# Reading a minibinder's interface with MraZ

On the surface of MraZ, a transcriptional regulator from Gammaproteobacteria, helices and neighbouring loops form a hydrophobic patch bordered by arginines. A helical minibinder of 64 residues covers this patch.

The target sequence: MFRGYDELTMDAKGRIGLPTRYHDRVLAECQGKFVLTVDLREPCLVLYPLTEWEGIEARFNALPGSNPAIAMLKRRILGYATEISLDSAGRFLISPELRQFARLDKHVVLAGQGKKCEIWLKATWDALQAQILAEDFSAADLAQAIDTLAL

The starting binder: QSFLDRLTPEERALFRENMREVEELAKNPDLRAIFPDMSDEELKQILMEYHLEYMEERVRRRQQ

Computed backbone of the complex, before any changes:
């Protein structure tokens, strides 16, 4: 069960530390083993406990594989998929290819999403949050305008 | 020049067939289970985008 956001620092070798609140559960549920891949839509990485990934992979394999869109989807999600393990300090390595995909620098956000985590470049994450707030402000402005016109 | 204008008649027929399949795929229970937080429309749009990417790669390879 992953929830909340953490700002983390990636070291020079490309490692980040899983927040300590998760350590006991991931050791119990998946022995500290994960799969790291890319998101379907967003320029972020997705981290699955290995046990969760096995169900995801089985579902991918049940899809109609001859369909071109399914083939491209599998090429993206399964093609980037890499098994990783936590080291003794609770850190894991992000490969250069995955760092390049998400354009990661030393400042990253780990976002809990229930059964999985997302890993974002902090600058991209902050920009997305600012866009969401701007959209909410615009909706409020429209609601006010509608109330005014109903006079 | 539009993307569709660059397709052969065979490629246009394939494109139309695959677009019809996208509507059904967006409702596929295994695909929905993989992405439970995406709406039907979001998933359909992404499948359309992947299909377009496939067709663009096919056209590019044919021209080389």
């Amino acid at each position: 069960m992953f929830r909340g956001y953490d700002e983390l620092t990636m070291d020079a070798k490309g490692r980040i530390g899983l927040p300590t609140r998760y350590h006991d559960r991931v050791l119990a549920e998946c022995q500290g083993k994960f799969v790291l891949t890319v998101d379907l839509r967003e320029p972020c990485l997705v981290l699955y406990p290995l046990t969760e990934w096995e169900g995801i992979e089985a579902r991918f394999n049940a899809l109609p594989g001859s369909n071109p869109a399914i083939a491209m989807l599998k090429r993206r999600i399964l093609g980037y998929a890499t098994e990783i393990s936590l080291d003794s300090a609770g850190r894991f390595l992000i490969s250069p290819e995955l760092r390049q995909f998400a354009r990661l620098d030393k400042h990253v956000v780990l976002a809990g999403q229930g059964k999985k985590c997302e890993i974002w470049l902090k600058a991209t994450w902050d920009a997305l949050q600012a866009q969401i707030l701007a959209e909410d402000f615009s909706a409020a402005d429209l609601a006010q305008a509608i109330d005014t016109l109903a006079l | 020049q539009s993307f569709l204008d660059r397709l052969t008649p065979e490629e246009r027929a394939l494109f139309r067939e695959n677009m019809r399949e996208v509507e059904e795929l967006a409702k596929n229970p295994d695909l929905r289970a993989i992405f439970p937080d995406m709406s039907d429309e979001e998933l359909k749009q992404i499948l359309m985008e992947y299909h377009l990417e496939y067709m663009e790669e096919r056209v590019r390879r044919r021209q080389q």

Every structure and outcome here comes from computational prediction, and none from an experiment. Each trial makes a substitution in the template, the best design so far, and only improvements are carried forward.

## Helices 3 and 4 against the patch

How does A33G affect recognition, given that this binder alanine rests against the target's R59? Predicted recognition is essentially the same. Glycine only grazes the target's I56 and R59, so the methyl group seems dispensable.

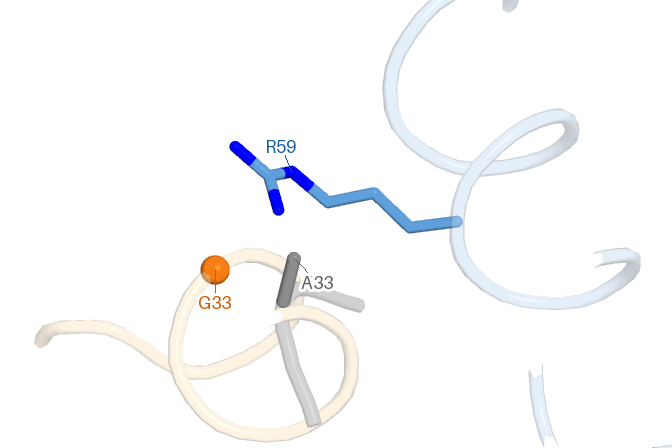
A33G beside the target's R59, with the old side chain in gray, the new one in orange and target residues in blue. Throughout, dashed lines are the polar contacts of just the one model drawn; a bond that most other predictions lack is treated as absent in the text.

The binder's Y50 lies against the target's L40, A69, M72, L73 and R76, hydrogen bonding to R76 and the L40 backbone. Which binds more strongly, Y50D or the template? The template is predicted to. Aspartate keeps M72 and forms a salt bridge with R76, but gives up the other partners, and the binder's N18 and Y54 leave the target's P68. A charge pair apparently cannot replace a broad ring on this greasy surface.

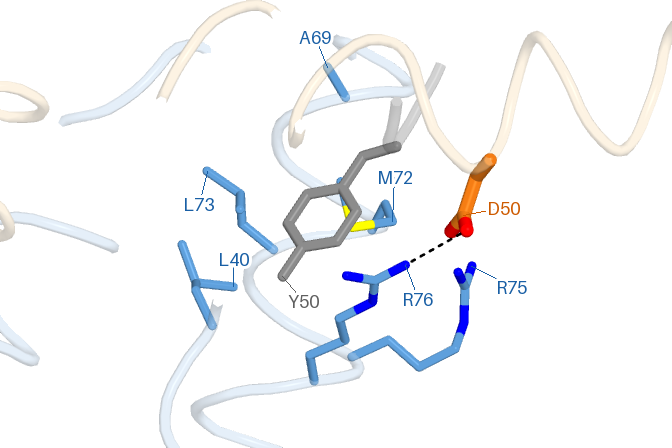
Y50D with the target's L40, A69, M72, L73, R75 and R76.

Does I46L, at a binder residue touching the target's L40 and R41, make the association less stable? No, modelled stability is about the same. Leucine keeps both partners and reaches the target's L73, while the binder's F35 loses L73 and its M38 loses L40. The gains and losses may cancel.

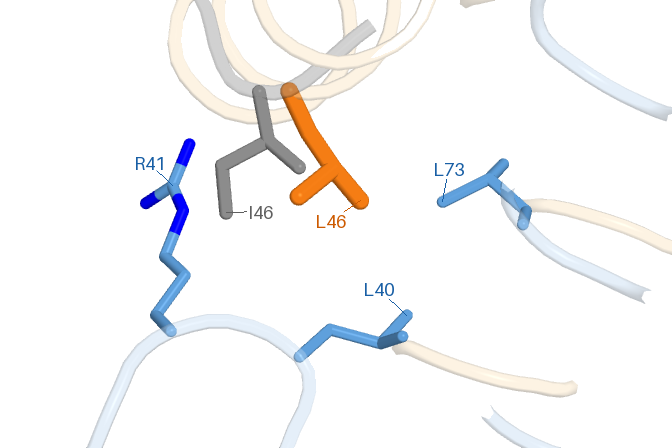
I46L with the target's L40, R41 and L73.

The binder's E42 just brushes the target's R41. Does E42R damage the interface? No, binding is expected to hold. The new arginine puts a like charge near R41, but the binder's E49 forms a salt bridge with R41, which may compensate.

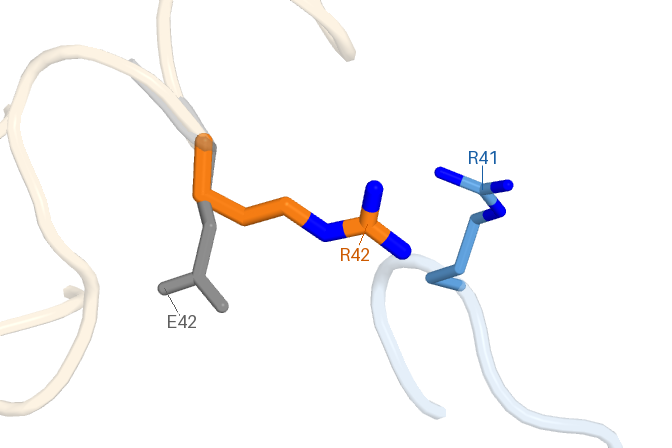
E42R beside the target's R41.

On helix 3, the binder's D30 leans on the target's R59 and forms a salt bridge with it. Is D30M likely to hurt the interaction? Yes, the prediction is worse. Methionine touches the target's R59 and A62 but cannot pair with a charge, probably a poor exchange. The binder's Y50 also loses the target's A69.

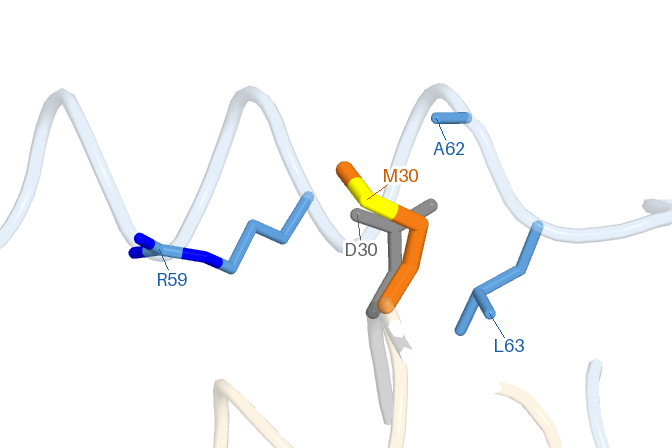
D30M with the target's R59, A62 and L63.

## Along helix 4

What does E57K do to recognition, where the binder's glutamate only skims the target's M72 and R75? Computed recognition hardly changes. Lysine retains a faint contact with M72, and the position seems too peripheral for its charge to matter much.

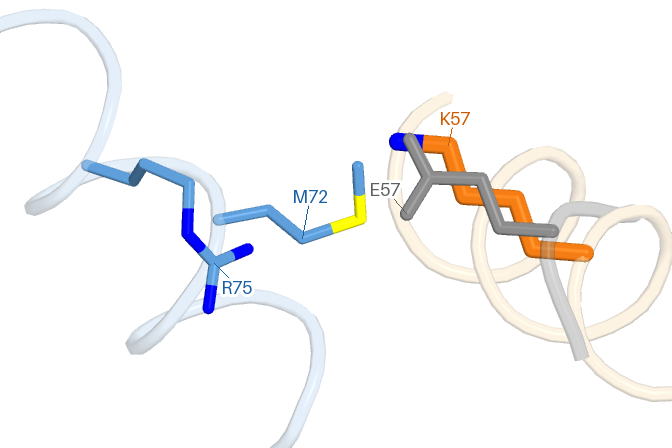
E57K with the target's M72 and R75.

How does E57S, shortening that same lightly engaged glutamate, rank against the template? The two look equivalent in predicted strength. Serine makes no lasting contact with the target, suggesting that the interface asks little of this position.

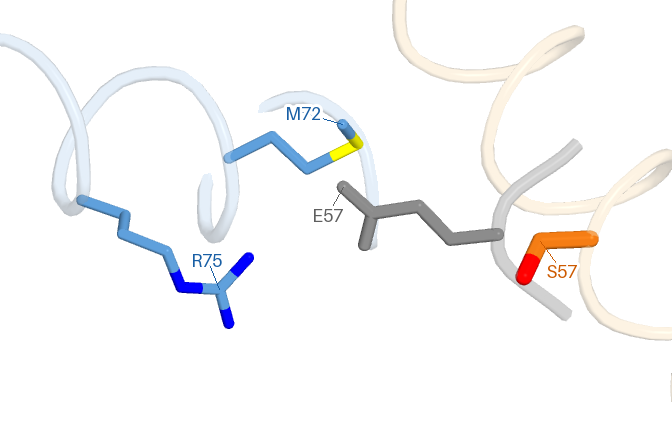
E57S with the target's M72 and R75.

The binder's E53 sits against the target's M72. Does E53Q destabilize the complex? No, predicted stability is similar. Glutamine keeps the contact, which presumably depends more on side-chain shape than on charge.

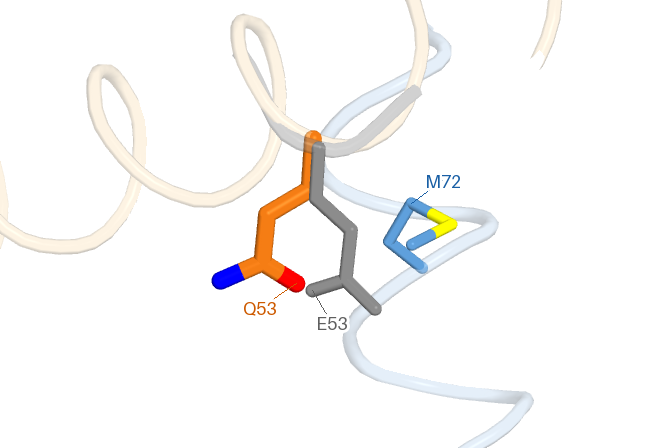
E53Q beside the target's M72.

Does L43Q harm the interface, when this binder leucine has no consistent contact with the target? Yes, binding is predicted to suffer. Glutamine has none either, so the contacts do not explain the result. One possibility is that a polar group here unsettles the binder's own packing.

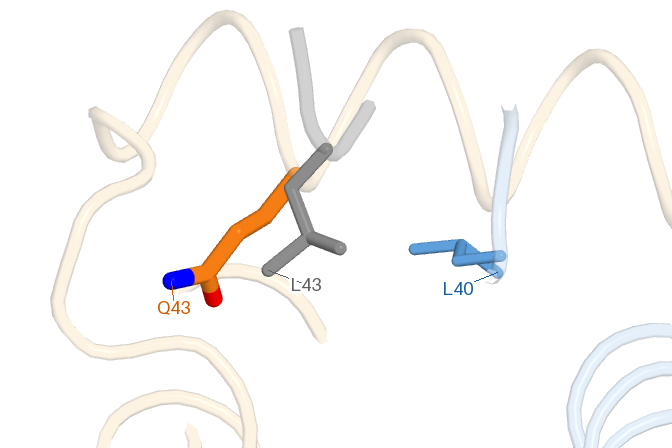
L43Q with the target's L40.

## Helix 3 and the following loop

Would D30A, removing the binder carboxylate that pairs with the target's R59, hurt the interaction? Yes, it is expected to. Alanine still touches R59, but the salt bridge is gone, and new contacts elsewhere with the target's I146 and L149 do not rescue the design. As with methionine, the likely cost is leaving R59 without this polar partner.

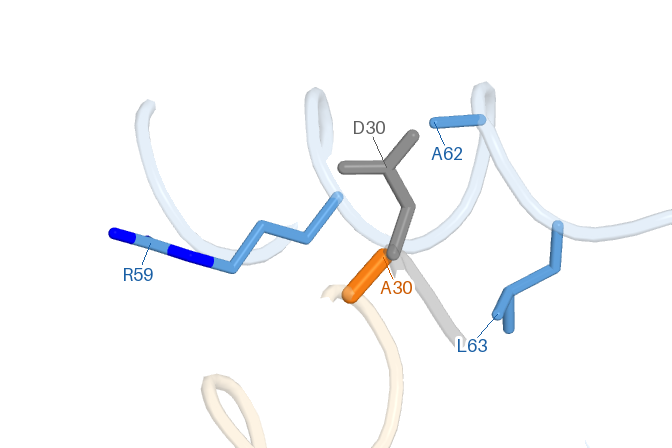
D30A with the target's R59, A62 and L63.

From a loop, the binder's F35 reaches the target's L40 and L73. How does F35M affect recognition? Recognition suffers in the prediction. Methionine holds L40 but loses L73, and the binder's M38 also comes away from L40. A rigid ring probably fills this hydrophobic space better than a flexible chain.

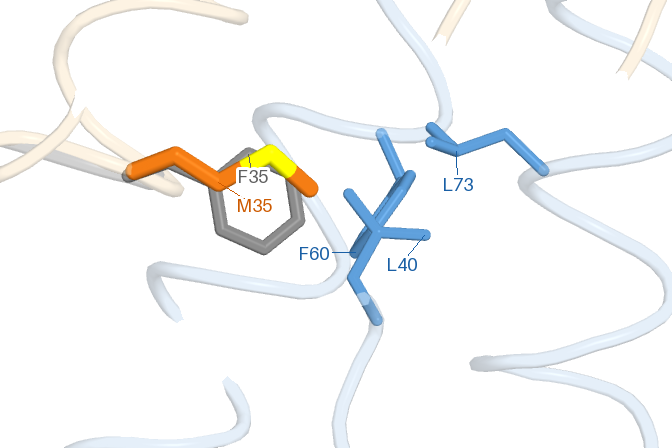
F35M with the target's L40, F60 and L73.

## Around the target's N67 and P68

On helix 2, the binder's N18 touches the target's P68. Which binds more strongly, N18Y or the template? The variant is predicted to be stronger and becomes the template. Tyrosine stays on P68, and aromatic rings often sit well against proline. The benefit may also be indirect: the binder's H51 now meets the target's N67, P68 and A69, although its L25, L47 and Y50 lose some contact.

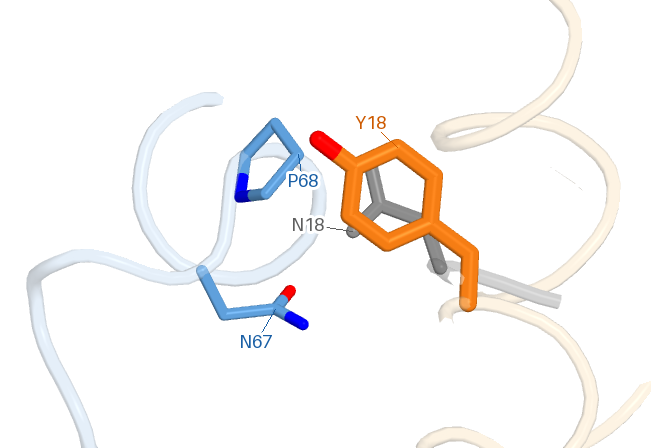
N18Y with the target's N67 and P68.

The binder's L25 now nestles against the target's P64 and I70. Does L25I make the association less stable? Yes, modelled stability falls. Isoleucine keeps I70 but trades P64 for N67, and the binder's H51 slips off the target's P68. Branching closer to the backbone seems to fit poorly here, even at the same size.

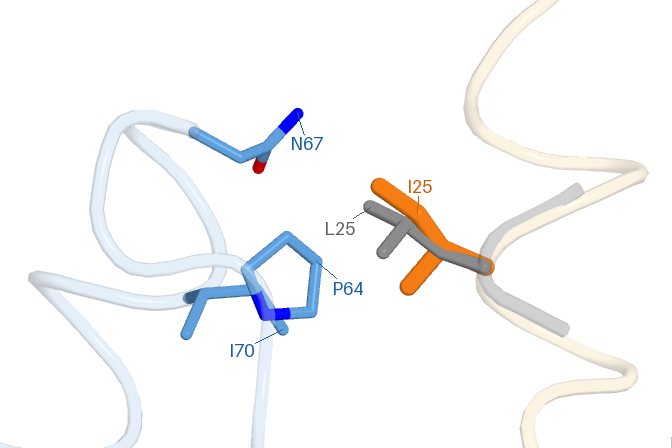
L25I with the target's P64, N67 and I70.

The binder's H51 hydrogen bonds to the target's N67 and touches P68 and A69. Does H51L damage the interface? No, predicted binding improves, and L51 joins Y18 in the template. Leucine keeps only P68, but the binder's Y18 gains a backbone hydrogen bond with N67, its L25 regains N67, and its F35 reaches the target's F60. A nonpolar residue here may let the surrounding interface settle more snugly.

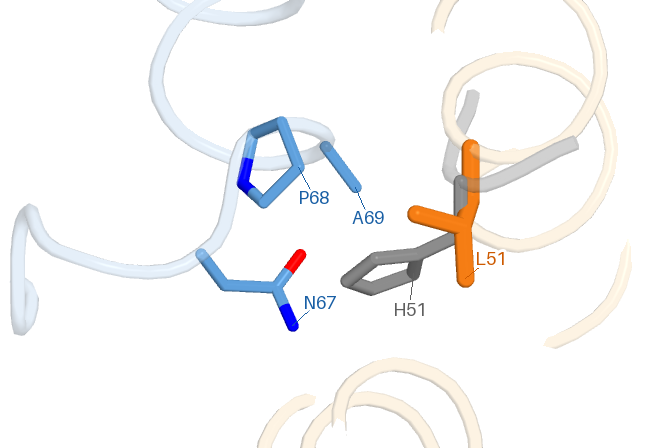
H51L with the target's N67, P68 and A69.

## The rim and the centre of the patch

Is D30N likely to hurt the interaction by neutralizing the binder's salt-bridge partner for the target's R59? No, the predicted interaction stays about the same. Asparagine remains against R59 and hydrogen bonds to it. Set beside methionine and alanine, this suggests that a polar partner matters more than a full charge.

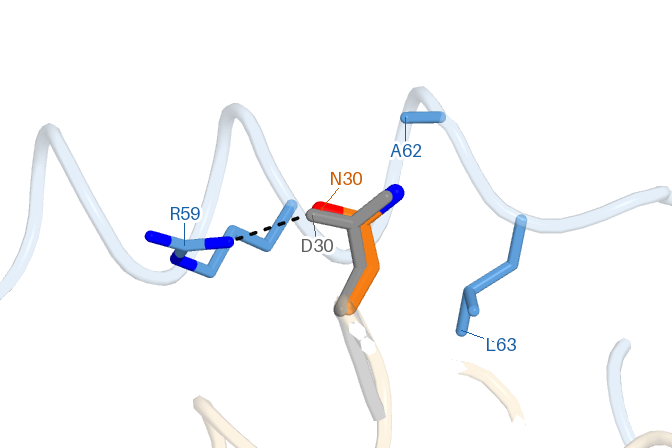
D30N with the target's R59, A62 and L63, the old binder overlaid on the new pose.

In this template, the binder's Y50 spans the target's L40, A69, M72, L73 and R76 and hydrogen bonds to the L40 backbone. What does Y50S do to recognition? Computed recognition worsens. Serine reaches only A69, and the binder's F35 and M38 lose L73 and L40 respectively. A hydroxyl without the ring appears to leave too much of the patch uncovered.

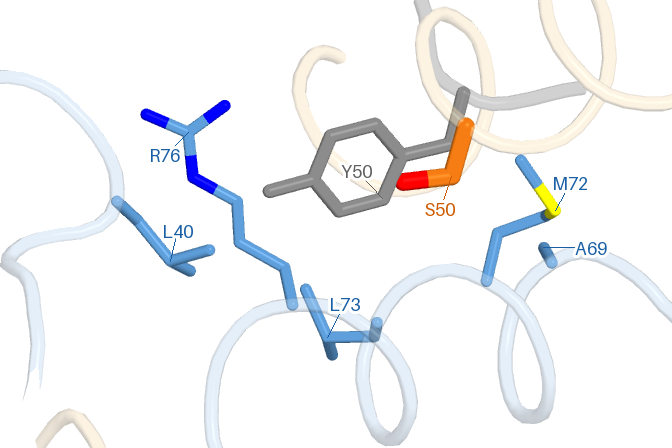
Y50S with the target's L40, A69, M72, L73 and R76.

How does N28H rank against the template, whose loop asparagine makes glancing contact with the target's L63 and P64? Neither is predicted to bind more strongly. Histidine settles against L63, but extra contact at this edge seems to add little.

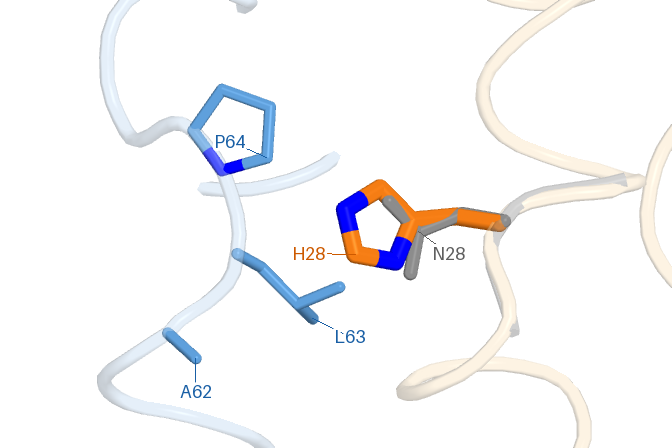
N28H with the target's A62, L63 and P64, the old binder overlaid on the new pose.

Does Y50F destabilize the association by removing the binder hydroxyl that bonds to the target's L40 backbone? No, computed stability is about the same. Phenylalanine loses that bond but still covers the target's L40, A69, M72, L73 and R76. Together with the aspartate and serine results, this points to the ring as the important part.

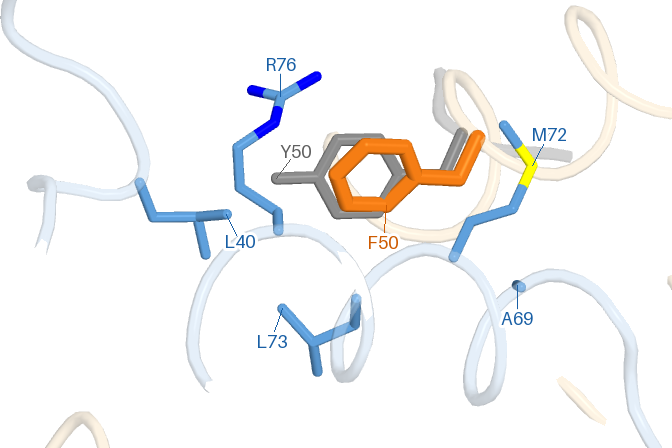
Y50F with the target's L40, A69, M72, L73 and R76.

## What this surface wants from a binder

The best design carries N18Y and H51L. It is predicted to bind far better than the starting design, with a confidently modelled interface.

Its sequence: QSFLDRLTPEERALFREYMREVEELAKNPDLRAIFPDMSDEELKQILMEYLLEYMEERVRRRQQ

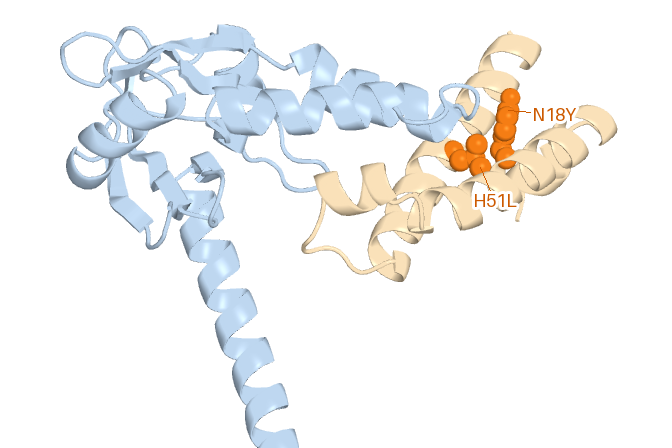
The whole final complex, with the target in pale blue, the binder in pale orange and side chains that differ from the start as orange spheres.

The predictions favor a binder with a well-fitted hydrophobic face. That means an aromatic ring at position 50 over the target's L40, M72 and L73, phenylalanine at 35, and leucine at 25. Against the target's P68, they favor tyrosine at binder position 18 and, alongside it, leucine at 51. At the rim, the target's R59 is best met by a polar partner at binder position 30, either aspartate or asparagine.

Binder positions 28, 33, 42, 46, 53 and 57 tolerate the substitutions tried. The predictions argue against small polar residues at 50, nonpolar ones at 30, methionine at 35 and isoleucine at 25. They also disfavor glutamine in place of the binder's L43, even though that position has no steady hold on the target.